# Mutating a minibinder against a DUF2634 domain-containing protein

The target is a DUF2634 domain-containing protein from Bacillota.

Target sequence: MKTLKIVDDDLVFNNQGVLEMVEGPGEEVQALERTFSTNKGEFFMAPDFGFEYDVLKVKNPRNDMILLAMVDAVTYDARFKRITDLKISKDRSDRKIAISSKIIKTTGETLESEVIL

Starting binder sequence: SLLDEMLEVLQNIQSAIRNPTPEKIRKLKKKGLKVIEAVLKKSSDKEIRKLAKRLRKEVKKVKVGSKDRKKTVKRLRKARDGALPVTAFFMNQ

Modelled complex:
């Protein structure tokens, strides 16, 4: 699949003034990054797209709710069939949550994913 | 691994909640019951066995081909609620 390249929430133009595109593994990584940077419900026309950040807005976020939010966010895109090797690490000193996983695509290929939330 | 099997069970349930078709319900029940029996066979932990038995009951209550969409989604949400703690247990191992 091919889509517009996004860097720092901005579209990228090449040296000829034409919009840059990404495809293949780079596009898939960008799609995941867009998913995790989008609050679920933010897009009226796609209310199920994104990550449910409300699960993090508590003193002690529950691992089972984070797990469900991850599964829901990733598998919204039909190209991503399964999440495996899911690990959640919490750093309470700076309130960061690191989630690592492997994502199995419909092609059978895997992507490594690490998200800092 | 049992974590990855339970993640697949959760994904199948969530897919059926979004659009409960007979095919999706058959798939989640077949895979879900297989994974639950594997959990019961491989784990001696009392708490996980209790949770797995409860989840098995909830999965069996989900009817294939029911025309009552609201009741079907309600049963699927209960199965999801049962699957979450089992999955979290293996995630924390």
């Amino acid at each position: 699949m091919k889509t517009l390249k996004i860097v720092d929430d901005d579209l990228v133009f090449n040296n000829q003034g034409v919009l840059e595109m990404v495809e293949g593994p780079g596009e898939e990584v960008q799609a995941l990054e867009r998913t995790f940077s989008t609050n679920k419900g933010e897009f009226f026309m796609a209310p199920d797209f994104g990550f449910e950040y409300d699960v993090l807005k508590v003193k002690n976020p529950r691992n089972d709710m984070i797990l469900l939010a991850m599964v829901d966010a990733v598998t919204y895109d039909a190209r991503f069939k399964r999440i495996t090797d899911l690990k959640i690490s919490k750093d309470r000193s700076d309130r960061k949550i690191a989630i690592s996983s492997k994502i199995i695509k419909t092609t059978g290929e895997t992507l490594e994913s690490e998200v800092i939330l | 691994s049992l974590l990855d099997e339970m993640l697949e069970v959760l994904q199948n349930i969530q897919s059926a909640i979004r659009n409960p078709t007979p095919e999706k319900i058959r798939k989640l029940k077949k895979k879900g019951l297989k994974v639950i029996e594997a959990v019961l066979k491989k784990s001696s932990d009392k708490e996980i066995r209790k949770l797995a038995k409860r989840l098995r009951k909830e999965v069996k209550k989900v009817k294939v081909g029911s025309k009552d969409r609201k009741k079907t989604v309600k049963r699927l949400r209960k199965a999801r609620d049962g699957a979450l703690p089992v999955t979290a247990f293996f995630m924390n191992q």

Each mutation's effect is inferred from predicted structures, so structures and outcomes alike are computed, not measured.

## Round 1: Q to Y at position 14, R to M at position 18

Predicted affinity declines from that of the starting design, which remains the template, the design being built on. Two polar side chains on binder helix 1 become more hydrophobic, but neither design docks reliably, so contacts cannot explain the result.

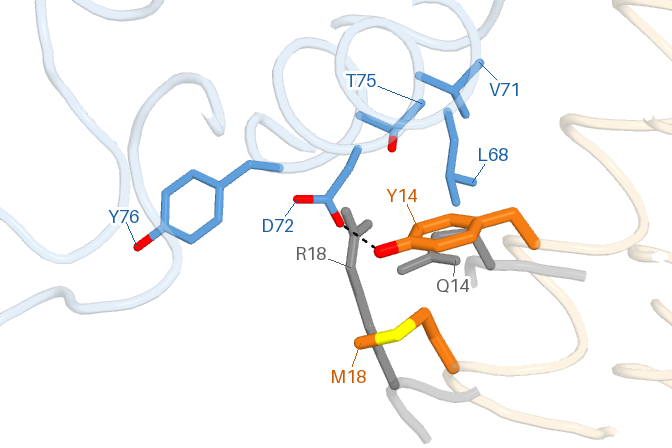
Binder Y14 and M18 (orange) and the old side chains (gray), with target L68, V71, D72, T75 and Y76 (blue). These views use one predicted model apiece and draw its polar contacts as dashes; some don't hold up in repeat predictions, and the text doesn't count them.

## Round 2: E to L at position 8, L to E at position 84

The computed verdict on the L8/E84 variant is detrimental, and it is dropped. In effect, a negative charge moves from binder helix 1 to helix 4, and the binding mode stays unresolved.

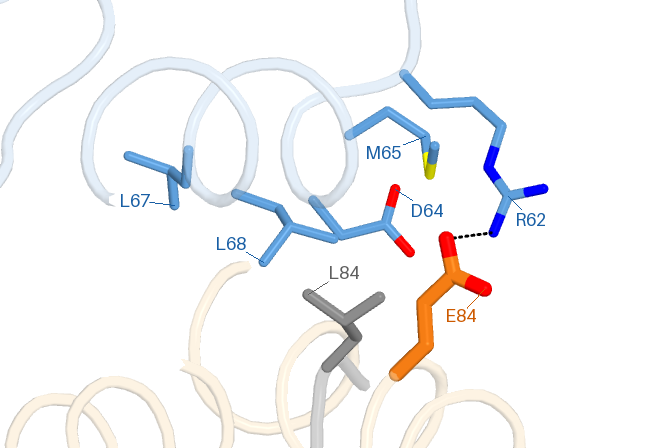
L to E at position 84, with target D64, L67 and L68.

## Round 3: D to H at position 4, M to Y at position 91

With H4 and Y91 in place, predicted binding is reduced, so the template stands. The binder loses an acid and gains two rings, still without a dependable placement to interpret.

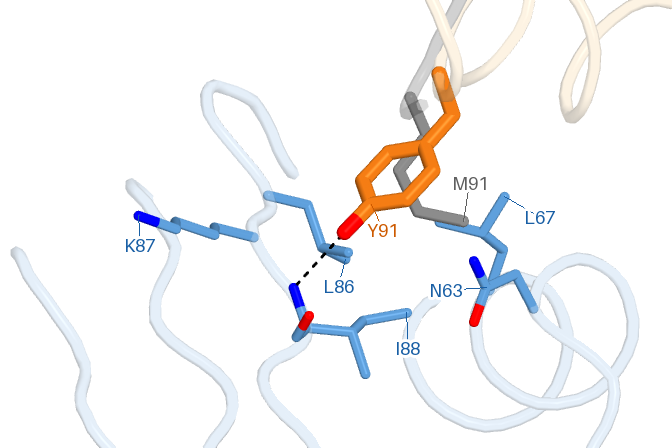
M to Y at position 91, with target N63, L67, L86 and I88.

## Round 4: R to V at position 80, M to A at position 91

V80 and A91 make predicted binding weaker and are discarded. Both shorten side chains on binder helix 4, but the complex is too uncertain to show what is lost.

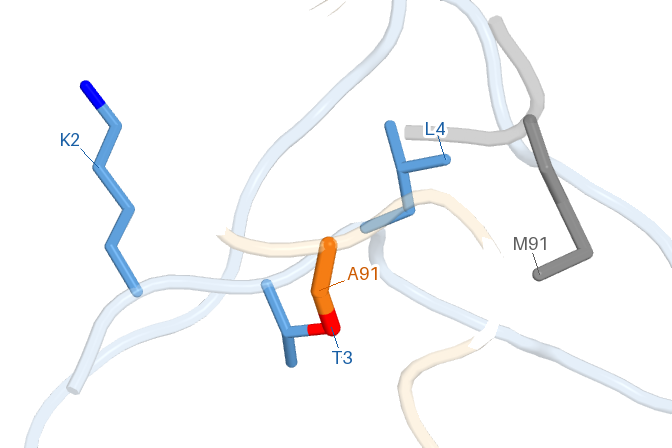
M to A at position 91, with target K2, T3 and L4, the old binder overlaid on the new pose.

## Round 5: D to G at position 4, N to Q at position 92

The G4/Q92 variant's affinity is estimated to be far higher than the template's, and it becomes the new template. The binder now docks in a defined way, with G4 grazing target I83 and T84, and Q92 grazing target N63.

Such light contacts hardly explain so large a gain. Removing an acid may relieve repulsion from target D85, although the two mutations' effects cannot be separated.

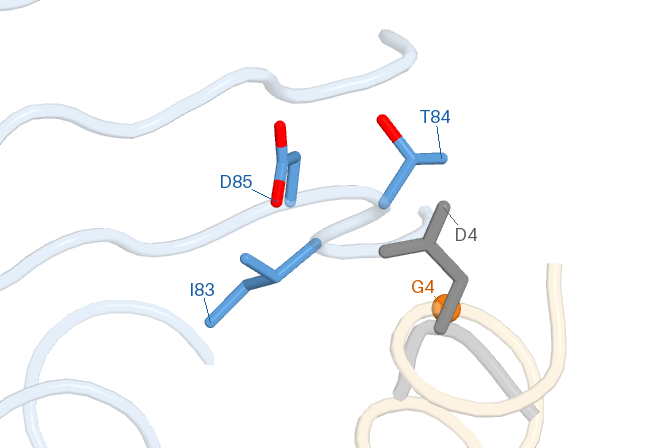
D to G at position 4, with target I83, T84 and D85.

## Round 6: G to D at position 4, I to K at position 25

Predicted affinity declines with D4 and K25, so the template is kept. The restored aspartate rests against target T84 and hydrogen bonds to the backbone of target D85, but also approaches that residue's negative charge. This fits the proposed repulsion. However, binder K25, which makes no lasting target contact, could also hurt by replacing a hydrophobic residue on helix 2.

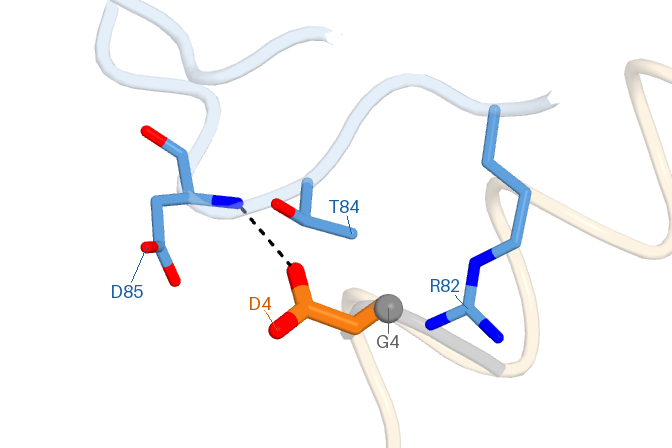
G to D at position 4, with target R82, T84 and D85.

## Round 7: Q to D at position 11, L to M at position 84

The D11/M84 variant is computed to be highly detrimental; it loses its defined placement and is dropped. In the template, binder Q11 lies against target V71 and R82 and hydrogen bonds to the backbone of K81 and I83. Binder L84 contacts target D64, L67 and L68.

Aspartate is shorter than glutamine and lacks its hydrogen-donating amide, so it may fail to keep those bonds. Methionine could also fit less well than leucine.

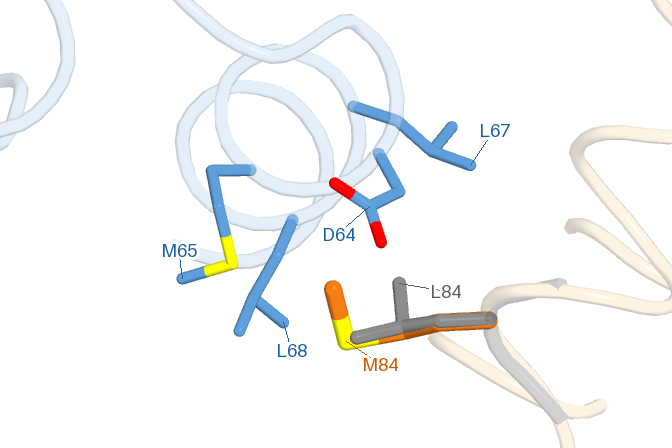
L to M at position 84, overlaid on the earlier pose, with target D64, L67 and L68.

## Round 8: G to I at position 4, E to D at position 8

With I4 and D8 applied, binding is expected to be reduced, and neither is kept. Like glycine, I4 only brushes the target. Binder E8 packs against target R82 and forms a salt bridge with it, whereas D8 scarcely reaches it. Keeping a charge may not be enough when the side chain is one carbon shorter.

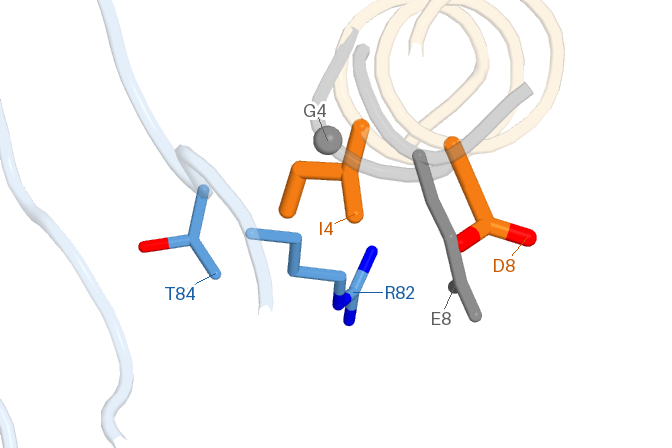
G to I at position 4 and E to D at position 8, with target R82 and T84.

## Round 9: G to L at position 4, Q to R at position 14

L4 and R14 make predicted binding essentially no different, so the template stays. Binder Q14 contacts and hydrogen bonds to target D72. In an altered pose, R14 forms a salt bridge with D72, hydrogen bonds to D72 and T75, and lies against T75 and Y76, while binder L4 skims target K81. Extra contacts do not guarantee a better prediction.

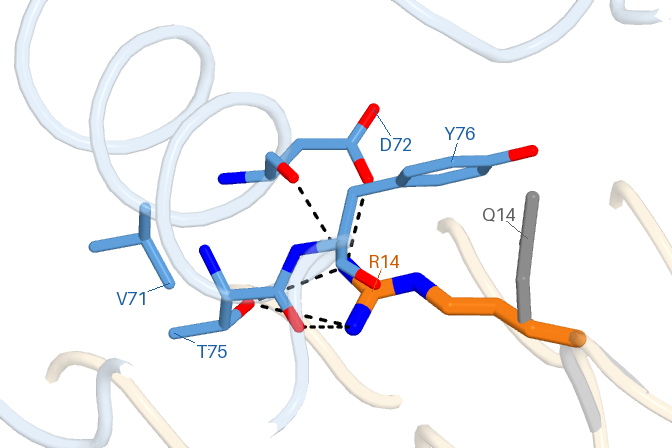
Q to R at position 14, with target D72, T75 and Y76, the old binder overlaid on the new pose.

## Round 10: G to S at position 4, E to I at position 8

The S4/I8 variant's affinity is estimated to be lower than the template's, and it is set aside. Binder S4 just reaches target T84. Binder I8 still leans on target R82 but cannot form a salt bridge. Together with round 8, this suggests that glutamate's combination of length and charge suits position 8, though both rounds also alter position 4.

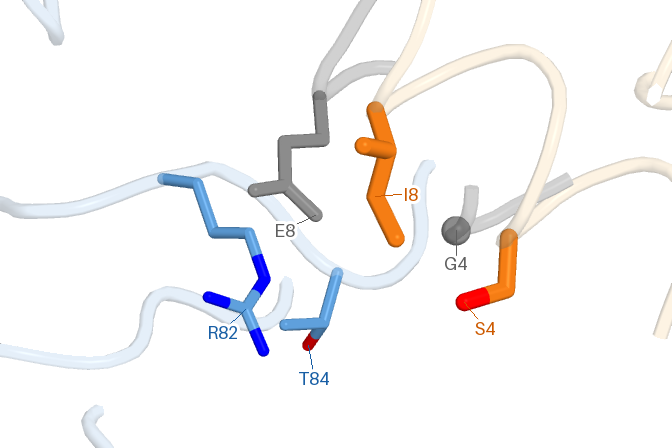
G to S at position 4 and E to I at position 8, with target R82 and T84.

## Round 11: Q to W at position 11, L to I at position 84

Predicted affinity shows no real departure from the template, which is retained. Binder W11 spreads over target V74, T75 and F80 through I83, keeping the backbone hydrogen bond to K81 but losing the one to I83. Binder I84 holds target D64 and L68 but loses L67. Broader packing may offset these losses.

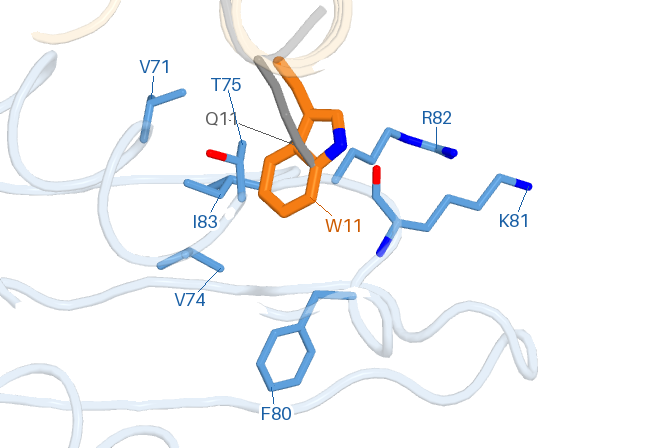
Q to W at position 11, with target V74, T75 and F80 through I83.

## Round 12: Q to H at position 14, A to S at position 88

The computed verdict on the H14/S88 variant is beneficial, making it the template. Binder H14 preserves glutamine's hydrogen bond to target D72 and adds packing against V71, plausibly because its ring offers both polar atoms and a flat face. Binder S88 settles against target D64, which alanine only grazes.

Elsewhere, binder R18 gains hydrogen bonds to target T75, while binder E8 loses its salt bridge and L7 loses some packing. Neither mutation can be credited alone.

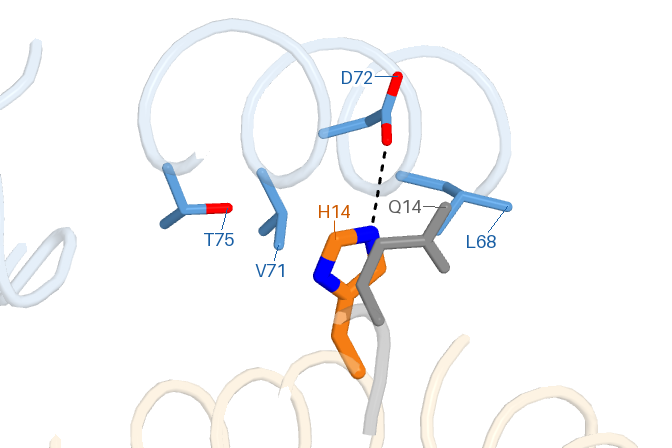
Q to H at position 14, with target L68, V71, D72 and T75.

## Round 13: R to Y at position 18, P to Y at position 85

With both tyrosines applied, modelled binding is greatly reduced, and the template stands. Binder R18 forms a salt bridge with target D72 and hydrogen bonds to D72 and T75. The variant docks differently, with Y18 bonding to target D10 and Y85 lying against target F43, M45 and A46; the original proline has no stable contact. Losing arginine's charged anchor may contribute to the shift.

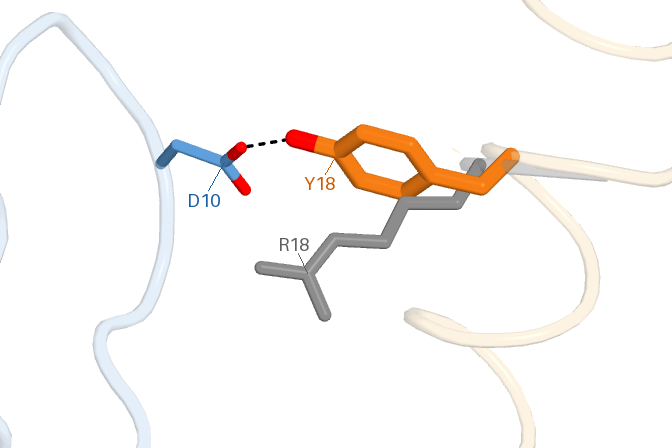
R to Y at position 18, with target D10, the old binder overlaid on the new pose.

## Round 14: T to I at position 87, M to Y at position 91

I87 and Y91 make predicted binding far weaker and are discarded. In the template, binder T87 meets target L67, and binder M91 meets target L86 and I88. The variant has no reliable placement. A rigid aromatic ring may not fit where flexible methionine does, but isoleucine could also be responsible.

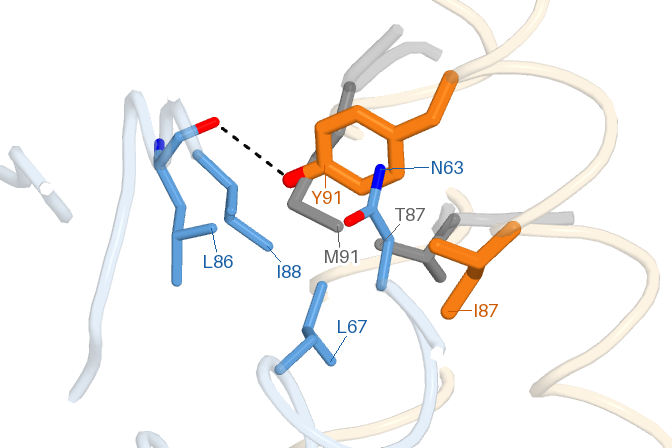
T to I at position 87 and M to Y at position 91, with target N63, L67, L86 and I88.

## Round 15: L to Y at position 3, G to A at position 82

The Y3/A82 variant's affinity is estimated to be higher than the template's, and both mutations carry forward. Where binder L3 only brushes target D85 and L86, Y3 packs against L86 and hydrogen bonds to its backbone. Binder L7 gains contact with target L67 and I83, while binder L84 and M91 lose some packing.

Binder A82 makes no persistent target contact, but it may help because alanine favors helices more than glycine does.

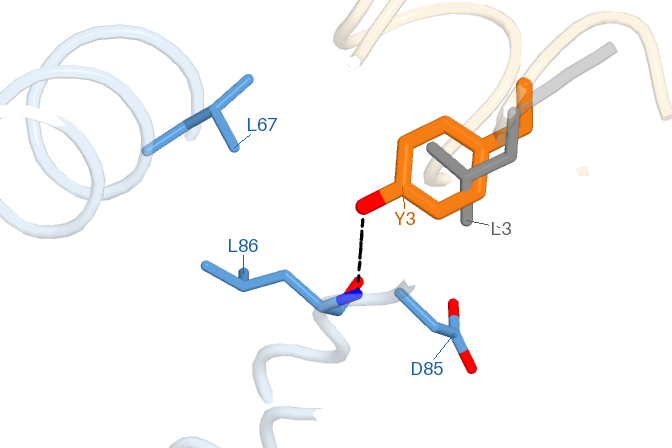
L to Y at position 3, with target L67, D85 and L86.

## Round 16: Q to S at position 11, L to F at position 84

The S11/F84 variant is predicted to be severely detrimental; it no longer docks convincingly and is dropped. Serine is probably too short to reproduce binder Q11's hydrogen bond to the target I83 backbone. Phenylalanine may also crowd target D64 and L68, where binder L84 sits.

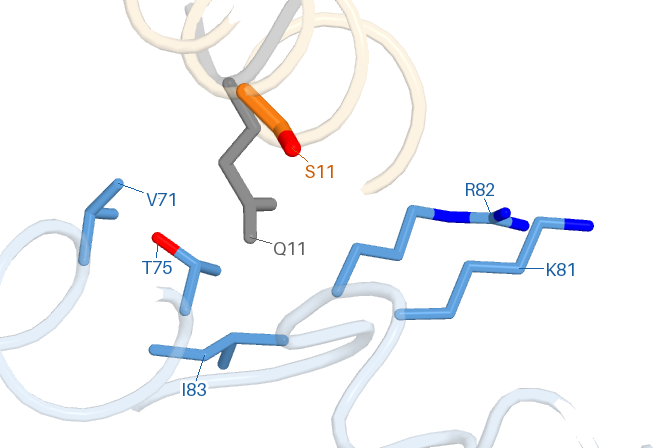
Q to S at position 11, overlaid on the earlier pose, with target V71, R82 and I83.

## Round 17: H to Q at position 14, S to A at position 88

With Q14 and A88 restored, expected binding is reduced, so H14 and S88 stay. This reversal supports round 12 in a new background. The local contacts explain little, since Q14 still meets target V71 and D72, and A88 still meets target D64. Binder L7 does lose packing against target L67 and T84, so the effect may be indirect.

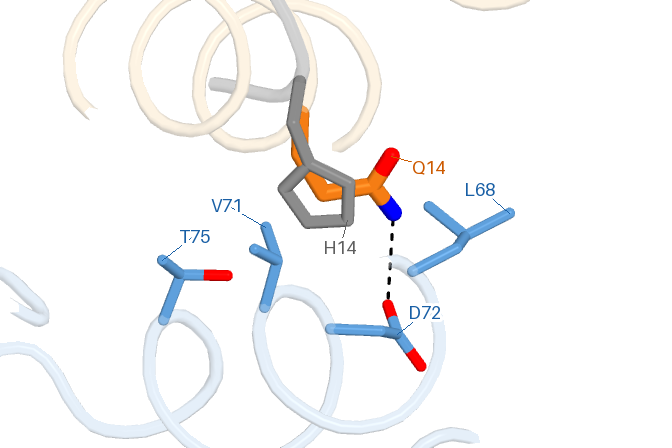
H to Q at position 14, with target L68, V71, D72 and T75.

## Round 18: L to M at position 7, S to D at position 88

M7 and D88 make predicted binding much weaker, and neither is kept. Binder L7 spans target L67, I83, T84 and D85, whereas M7 retains only L67 and I83. Binder D88 sits against target D64 as serine does, but pairing two acids may be unfavorable. Binder E8 and M91 also lose their packing against target R82 and N63, respectively.

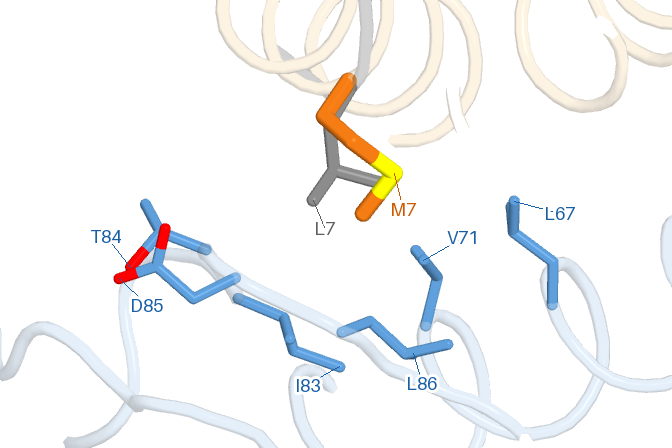
L to M at position 7, with target L67, I83, T84 and D85.

## The resulting design and what the target wants

The best design comes from round 15 and is predicted to bind far better than the start, with a confidently modelled interface. It carries the new residues Y3, G4, H14, A82, S88 and Q92.

Final binder sequence: SLYGEMLEVLQNIHSAIRNPTPEKIRKLKKKGLKVIEAVLKKSSDKEIRKLAKRLRKEVKKVKVGSKDRKKTVKRLRKARDAALPVTSFFMQQ

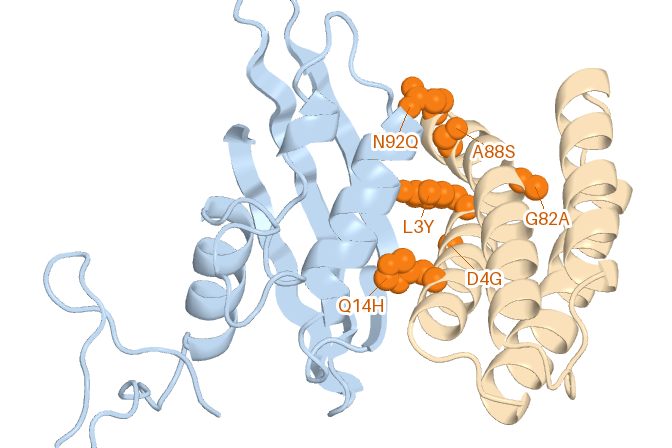
The final complex, with the target pale blue, the binder pale orange and the mutated side chains as orange spheres.

The predictions favor an interface carried by binder helices 1 and 4. Along target residues 82 to 86, they favor a hydrogen-bonding aromatic at binder position 3, leucine at 7, glutamate at 8 and a side chain at 11 that reaches the target backbone, such as glutamine or tryptophan. Facing target V71, D72 and T75, they favor histidine at 14 and arginine at 18.

On binder helix 4, R80, L84, T87, S88 and M91 cover target N63, D64, L67, L68 and I88. Here the predictions favor a branched aliphatic residue at 84, small uncharged polar residues at 87 and 88, and methionine at 91.

They disfavor aspartate at binder positions 4 and 88, near target D85 and D64, as well as short side chains at 11 and aromatics at 18, 84 or 91. Because every round pairs two mutations, these preferences for single positions remain inferences.